Researcher: The site on this thioredoxin from Thermoproteaceae is mostly exposed hydrocarbon, with charged residues alongside. A binder has to shield that surface from water with few polar groups to guide it into place.

The target sequence is: MTVNNTSNVNNKEDDELNKLLERRARELARAVGNEPVELDADNFDNFIRSKRVVVVDFWAPWCAPCFLLEPILKALAKEMPCVGFGRLNTQEWPDVAAKYDVMSLPTVIIFRNGEPVDFVIGAVPKKIIADKIRRILSEN

The starting minibinder, three helices in 81 residues, is: SRYTRAQRRRIKRLLEEFFQEEYELTEDDAEDVAERTLDMLEEHERLAATSVDREVARVSREAAAALRRFLRLEEILARIQ

Predicted complex (target, then binder):
């Protein structure tokens, strides 16, 4: 009697709680996934202001060294969920690249509060980019 | 292709090792980047050799040369003789 009634009620409440927790876990995993965003002329300005620190990789399909930065940024995005990561195709959006004086590829620009504060020219090891980001995060 | 299938596989594996060591890529990411860069190199070499448009051929030759330098391909080829 009491065991069945208590167990059934607790199991239903546990099942509903588990569903809620699983939904929340999926929402957190998507946020923690933090995959680099494909940027365009319409979303660029909002994105670079979406977090305190944002990192943008400027690339083109004809740029083989650019292929190295894609997985590097994906890895950094997983490691640093508080940092926004984006990628901008300069062949499709040359005016955005020109606005930031991107003259060679790949170029990574680090933004703080929507303003460029550092950059990296060329394909470099992950540590180089990570160290620059950490220094900027440590500043007020 | 400028390389036999066996040569291409050896070049690709050496590029994978280089990308993993120098750029800290995972095995899967290094394989993907190595494949994409070799595909791009081979396409430029093909256009350089076969295009009837002289400007396309010239640009493709320059792109292939730049890509070989980026990949350190001469160093890799010396290792596999």
């Amino acid at each position: 009697m009491t065991v069945n009634n208590t167990s059934n009620v607790n199991n239903k409440e546990d099942d509903e709680l588990n569903k809620l927790l699983e939904r929340r876990a999926r929402e957190l995993a998507r946020a923690v996934g933090n995959e680099p965003v494909e940027l365009d002329a319409d979303n660029f300005d909002n994105f670079i202001r979406s977090k305190r620190v944002v990192v943008v990789d400027f690339w083109a399909p004809w740029c083989a060294p650019c292929f190295l930065l894609e997985p590097i940024l994906k890895a950094l995005a997983k490691e640093m969920p508080c940092v926004g990561f984006g990628r901008l195709n300069t062949q499709e959006w040359p005016d955005v690249a020109a606005k930031y004086d991107v003259m060679s590829l790949p170029t990574v620009i680090i933004f703080r509060n929507g303003e460029p504060v550092d950059f990296v020219i060329g394909a470099v090891p992950k540590k180089i980019i990570a160290d620059k980001i950490r220094r900027i995060l440590s500043e007020n | 292709s400028r390389y036999t299938r066996a040569q291409r596989r050896r070049i690709k594996r050496l590029l994978e090792e280089f990308f993993q060591e120098e750029y800290e890529l995972t095995e899967d990411d290094a394989e993907d980047v190595a494949e994409r860069t070799l595909d791009m190199l081979e396409e430029h070499e093909r256009l350089a050799a076969t295009s009837v448009d002289r400007e396309v051929a010239r640009v493709s030759r320059e792109a292939a040369a730049a890509l070989r330098r980026f990949l350190r391909l001469e160093e890799i080829l010396a290792r596999i003789q």

Modeller: Every structure and binding outcome here is a computational prediction, and none comes from an assay. At the start, binder helix 1 meets target L68, I72 and the A123 to P125 loop. Helices 2 and 3 cover the target stretch from W62 to P71.

Researcher: What does L67T do in binder helix 3?

Modeller: Computed binding is essentially unchanged. Leucine rests against target A64, while the smaller threonine only grazes it, so that contact appears to matter little. The start remains the working design.

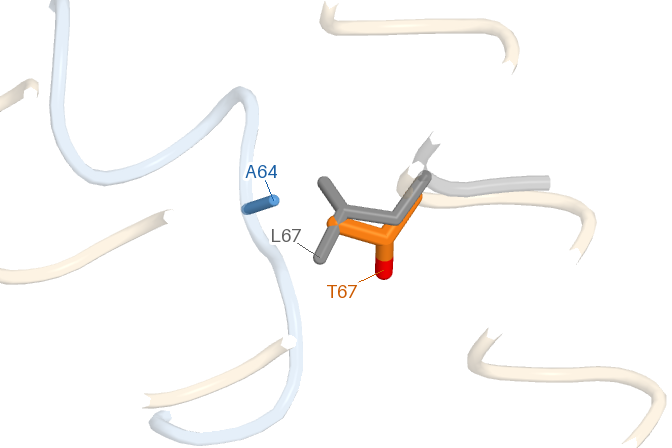
L67T near target A64, with the old side chain gray, the new one orange and target residues blue. The close-ups each come from a single predicted structure, whose polar contacts are dashed; some don't hold up in repeat predictions, and the text doesn't count them.

Researcher: What about Y23R/L25W/M40Y, spanning helix 1, the following loop and helix 2?

Modeller: This is predicted to destabilize the complex greatly and is dropped. Binder Y23 covers target L68, I72 and A123 to P125; L25 meets target P71 and I72; M40 meets target W62, A64 and F67. The variant cannot be placed reliably. Added charge and bulk may both hurt, but no single change can be blamed.

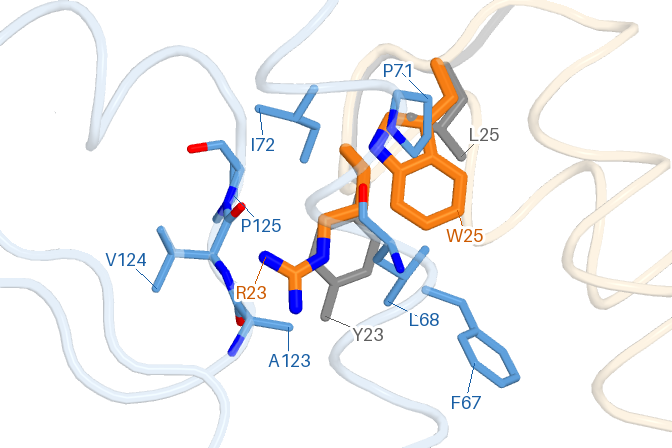
Y23R and L25W laid onto the earlier pose, near target L68, P71, I72 and A123 to P125.

Researcher: And V33A in helix 2?

Modeller: Computed binding falls sharply, so valine stays. It sits against target F67 and L68, and with alanine the binding arrangement becomes uncertain. Valine's size and shape probably suit that space.

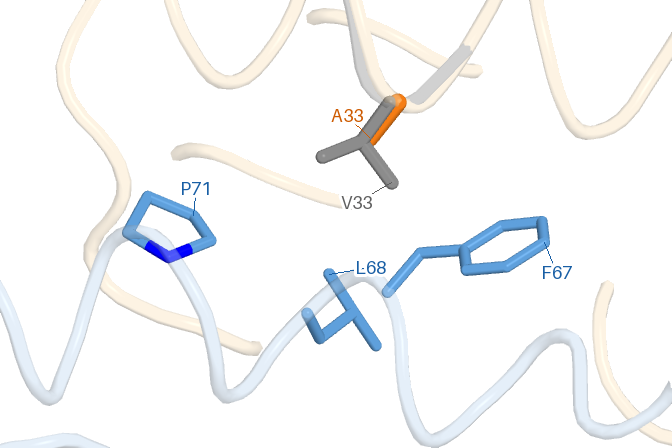
V33A overlaid on the earlier pose, beside target F67, L68 and P71.

Researcher: How does Y23V fare?

Modeller: It is a far poorer predicted binder and is set aside. No dependable pose emerges. Valine is hydrophobic but presumably too short to reach from target L68 and I72 to the A123 loop, as the ring does.

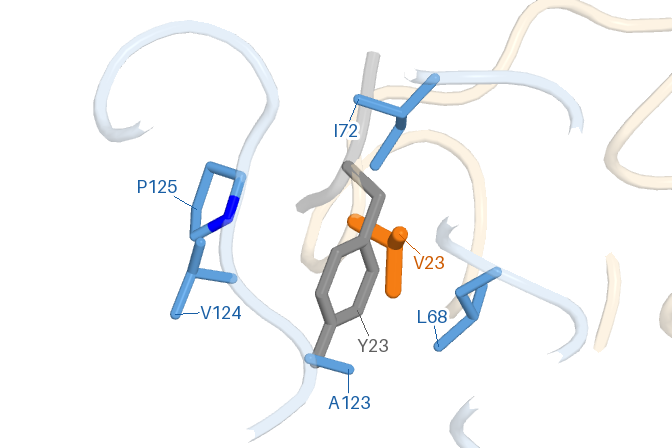
Y23V on the earlier pose, with target L68, I72 and A123 to P125.

Researcher: What happens with L67P?

Modeller: It is computed to be strongly unfavorable, so leucine stays. The binder has no clear placement. Since threonine nearly gives up target A64 without penalty, the likely cause is proline itself, which lacks a backbone NH and can disrupt helix 3.

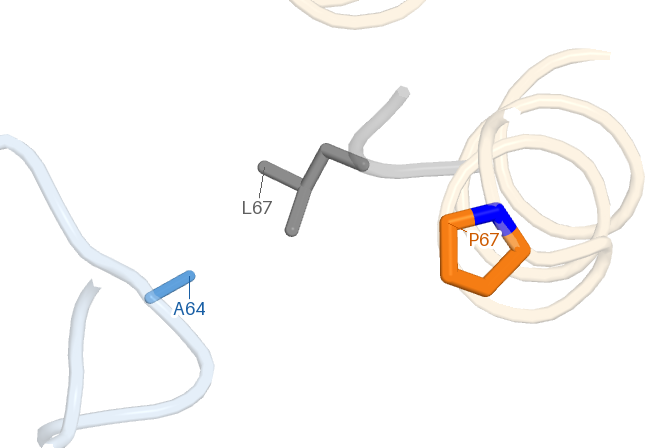
L67P superimposed on the earlier pose, next to target A64.

Researcher: And F19Y in helix 1?

Modeller: Computed binding goes up, making this the working design. Either ring lies against target L68, while binder T37 loses its packing with target F67. These contacts do not explain why the added hydroxyl helps.

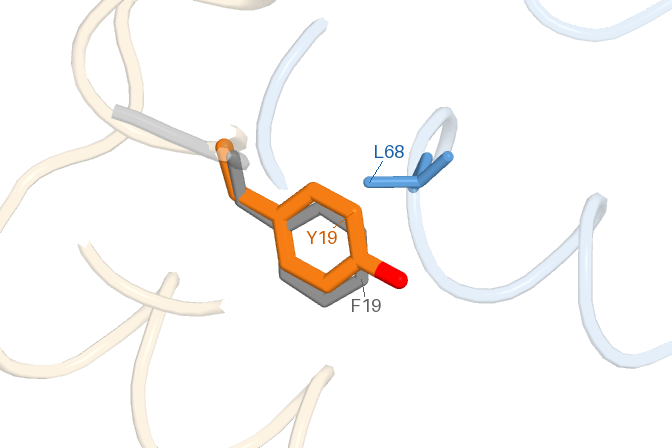
F19Y beside target L68.

Researcher: What comes of E22F/T37M/F70L, one change in each helix?

Modeller: The design is a poorer predicted binder and is not kept. Binder F22 now presses on target P125, and M37 on target A64, F67 and L68, where the old residues made only glancing contact. Binder L70, however, retains target P65 but loses L68. That loss may outweigh the gains, though the changes are not separated.

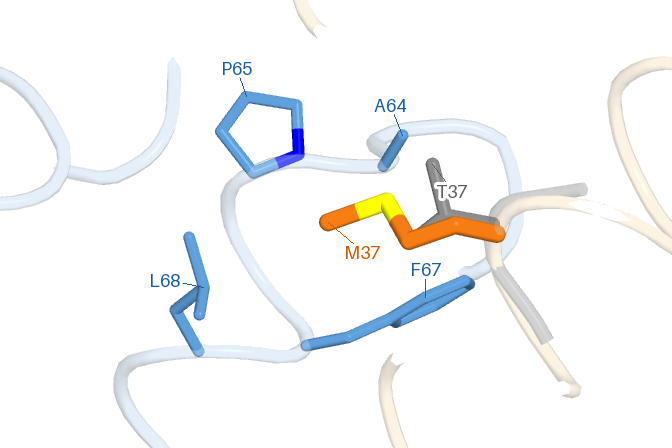
T37M among target A64, P65, F67 and L68.

Researcher: How about E24H/L25I/D29S, in the first loop and helix 2?

Modeller: It is predicted to destabilize the complex severely and is discarded. Binder E24 skims target K126 and K127, L25 covers target P71 and I72, and D29 also meets P71. The variant has no trustworthy pose. Disturbed packing around P71 is one possible cause.

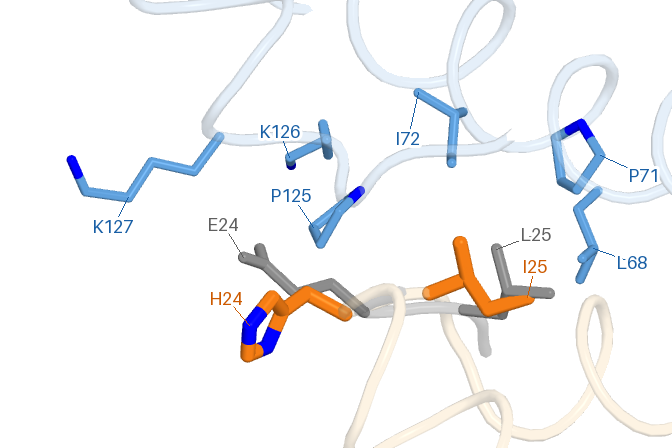
L25I and E24H laid onto the earlier pose, near target P71, I72, K126 and K127.

Researcher: What about Y19F/E24G/A63R, in helix 1, the loop and helix 3?

Modeller: It is computed to be favorable and becomes the working design. The restored F19 still meets target L68, G24 gives up the faint lysine contacts, and R63 reaches target W62, which alanine does not. Binder Y23 loses target I72 but gains a backbone hydrogen bond with target K126, while binder L25 and L67 pick up target L68 and A64, respectively. Glycine may let the loop settle, and arginine can lie along an indole ring, but neither is isolated here.

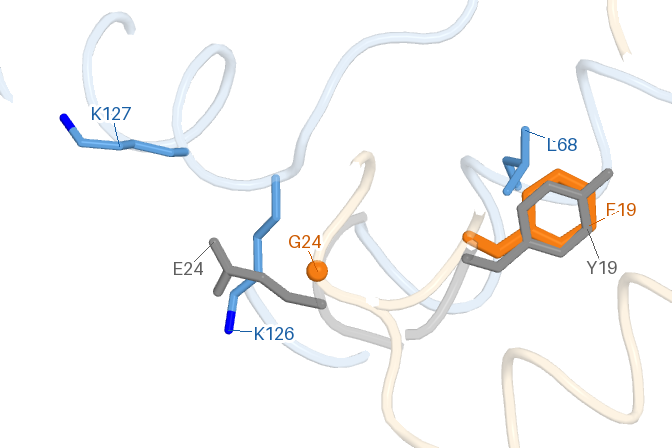
Y19F and E24G with target L68, K126 and K127.

Researcher: What does F70I do in helix 3?

Modeller: Computed binding drops steeply, so F70 stays. Its ring spans target P65, L68 and A123, whereas isoleucine reaches only P65. Binder Y23 also loses target P125 and the K126 hydrogen bond, suggesting that F70 helps seat the neighboring interface.

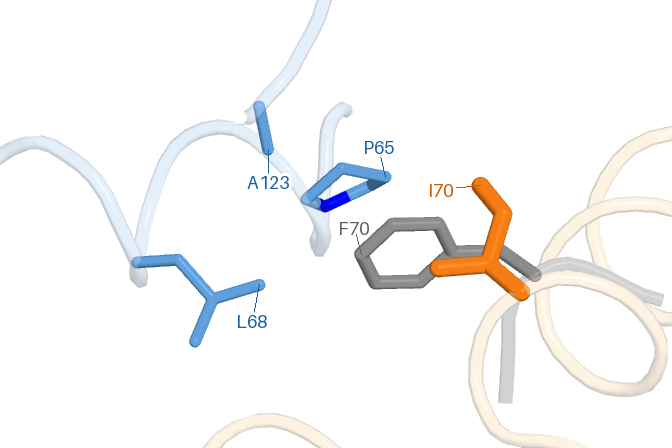
F70I with target P65, L68 and A123.

Researcher: And Q7E/H44A/L67I, across the three helices?

Modeller: Predicted binding holds about level, and the working design stands. Binder position 7 has no lasting target contact either way. H44A removes a hydrogen bond to the backbone of target W62, and I67 keeps target A64 but not P65. Binder F70 trades target A123 for A64, while T37 and M40 gain target A64 and C63, respectively. Gains and losses may cancel.

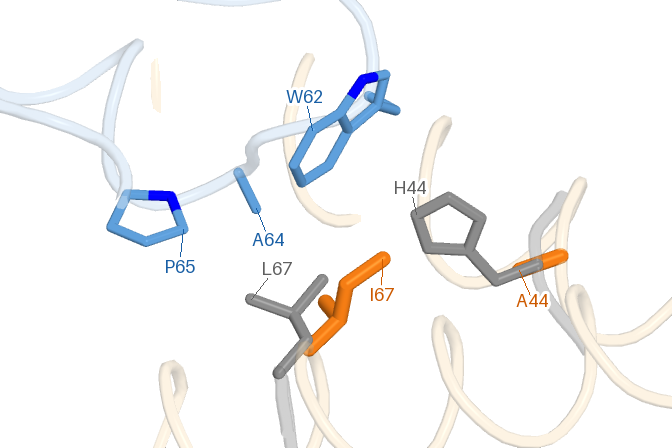
L67I and H44A near target W62, A64 and P65.

Researcher: How does F19L/R63M/F70W compare?

Modeller: It is a much poorer predicted binder and is left behind. The original residues cover target W62, P65, L68 and A123, and the variant's position is unresolved. Tryptophan may be too large, or leucine a poor substitute for a ring, but their shares are unknown.

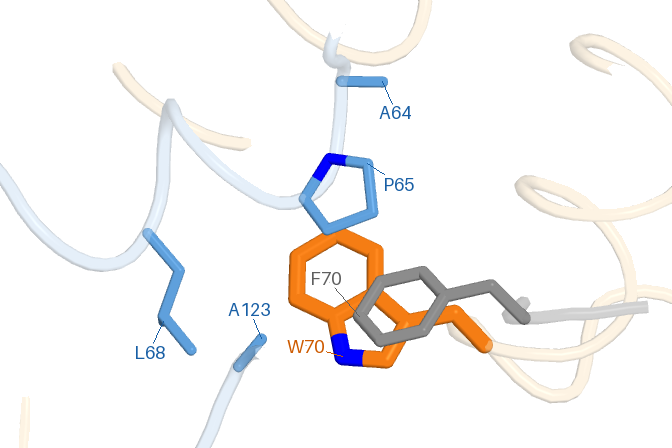
F70W overlaid on the earlier pose, with target A64, P65, L68 and A123.

Researcher: What about V33Y?

Modeller: It is computed to be highly unfavorable, and valine is retained. Tyrosine keeps target F67 and L68 and adds packing and a hydrogen bond at target A64, but loses P71. Binder Y23 loses its bond to target K126, and binder L67 loses target P65. With alanine also faring badly, this looks like a space for a medium-sized side chain.

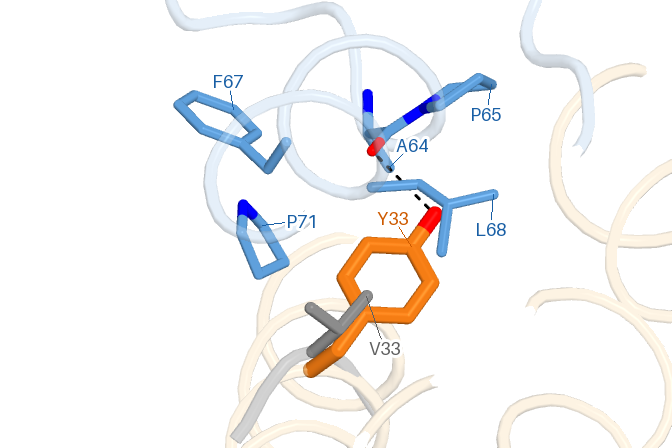
V33Y among target A64, P65, F67, L68 and P71.

Researcher: And F18R in helix 1?

Modeller: It is predicted to stabilize the complex and joins the working design. Neither residue contacts the target consistently, so the interface offers no explanation. Arginine may simply suit a water-facing position better.

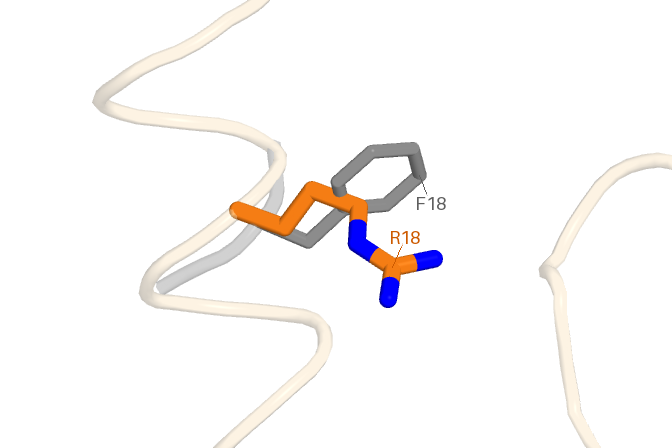
F18R, with no target residue close enough to be drawn.

Researcher: What follows from F19I/G24E/R63A?

Modeller: Computed binding goes down a long way, and none is kept. Binder I19 only brushes target L68, E24 returns to skimming target K126 and K127, and A63 leaves target W62. Binder L25 also loses target L68, and F70 loses target A123. Removing the ring and undoing two earlier changes could each contribute.

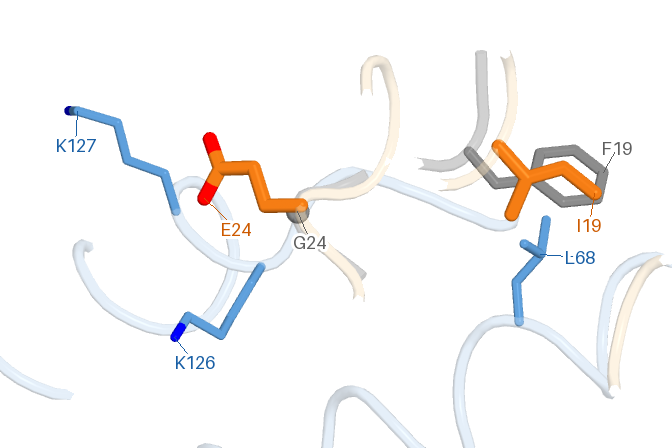
F19I and G24E near target L68, K126 and K127.

Researcher: What does Y23F do?

Modeller: It gives a better predicted binder and is carried forward. Phenylalanine keeps target L68, A123, V124 and the backbone bond to K126, and adds I72 and P125. Without the hydroxyl, the ring probably settles more closely into these nonpolar surroundings.

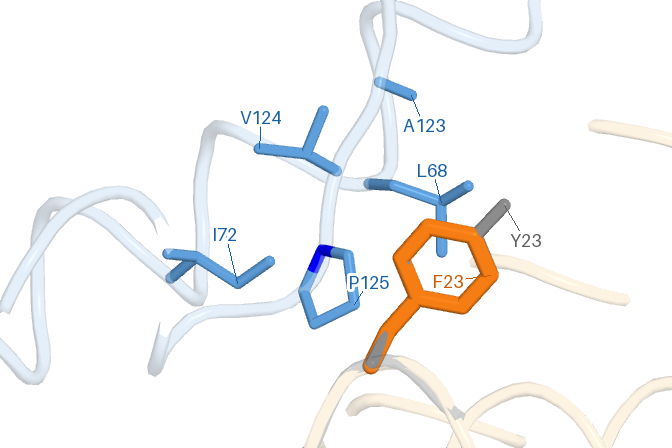
Y23F with target L68, I72 and A123 to P125.

Researcher: Which design comes out best overall?

Modeller: That one, which carries F18R/Y23F/E24G/A63R and is a far better predicted binder than the start.

Its sequence is: SRYTRAQRRRIKRLLEERFQEEFGLTEDDAEDVAERTLDMLEEHERLAATSVDREVARVSRERAAALRRFLRLEEILARIQ

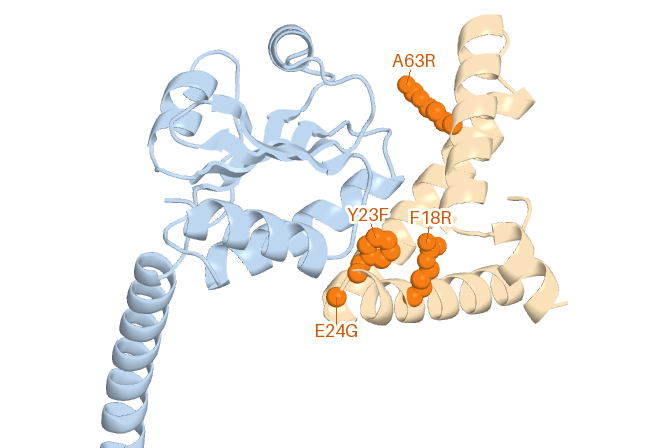
The final complex, with the target pale blue, the binder pale orange and side chains that differ from the start as orange spheres.

Researcher: So what does this target want from a binder?

Modeller: The predictions favor closely fitted hydrophobic side chains around target L68: phenylalanine at binder positions 23 and 70, valine at 33, and probably an aromatic ring at 19. Binder L25, M40, G24 and R63 belong to the favored arrangement, though their support comes only from combined changes. Binder R36 forms a salt bridge with target E70, but its value is untested. Position 67 tolerates threonine, and away from the interface arginine is preferred to phenylalanine at 18.

The predictions argue against proline at 67 in helix 3, against swapping the rings at 23 or 70 for branched aliphatic side chains, and against making position 33 much smaller or larger. They favor preserving the fit of the whole interface over adding local contacts at its expense.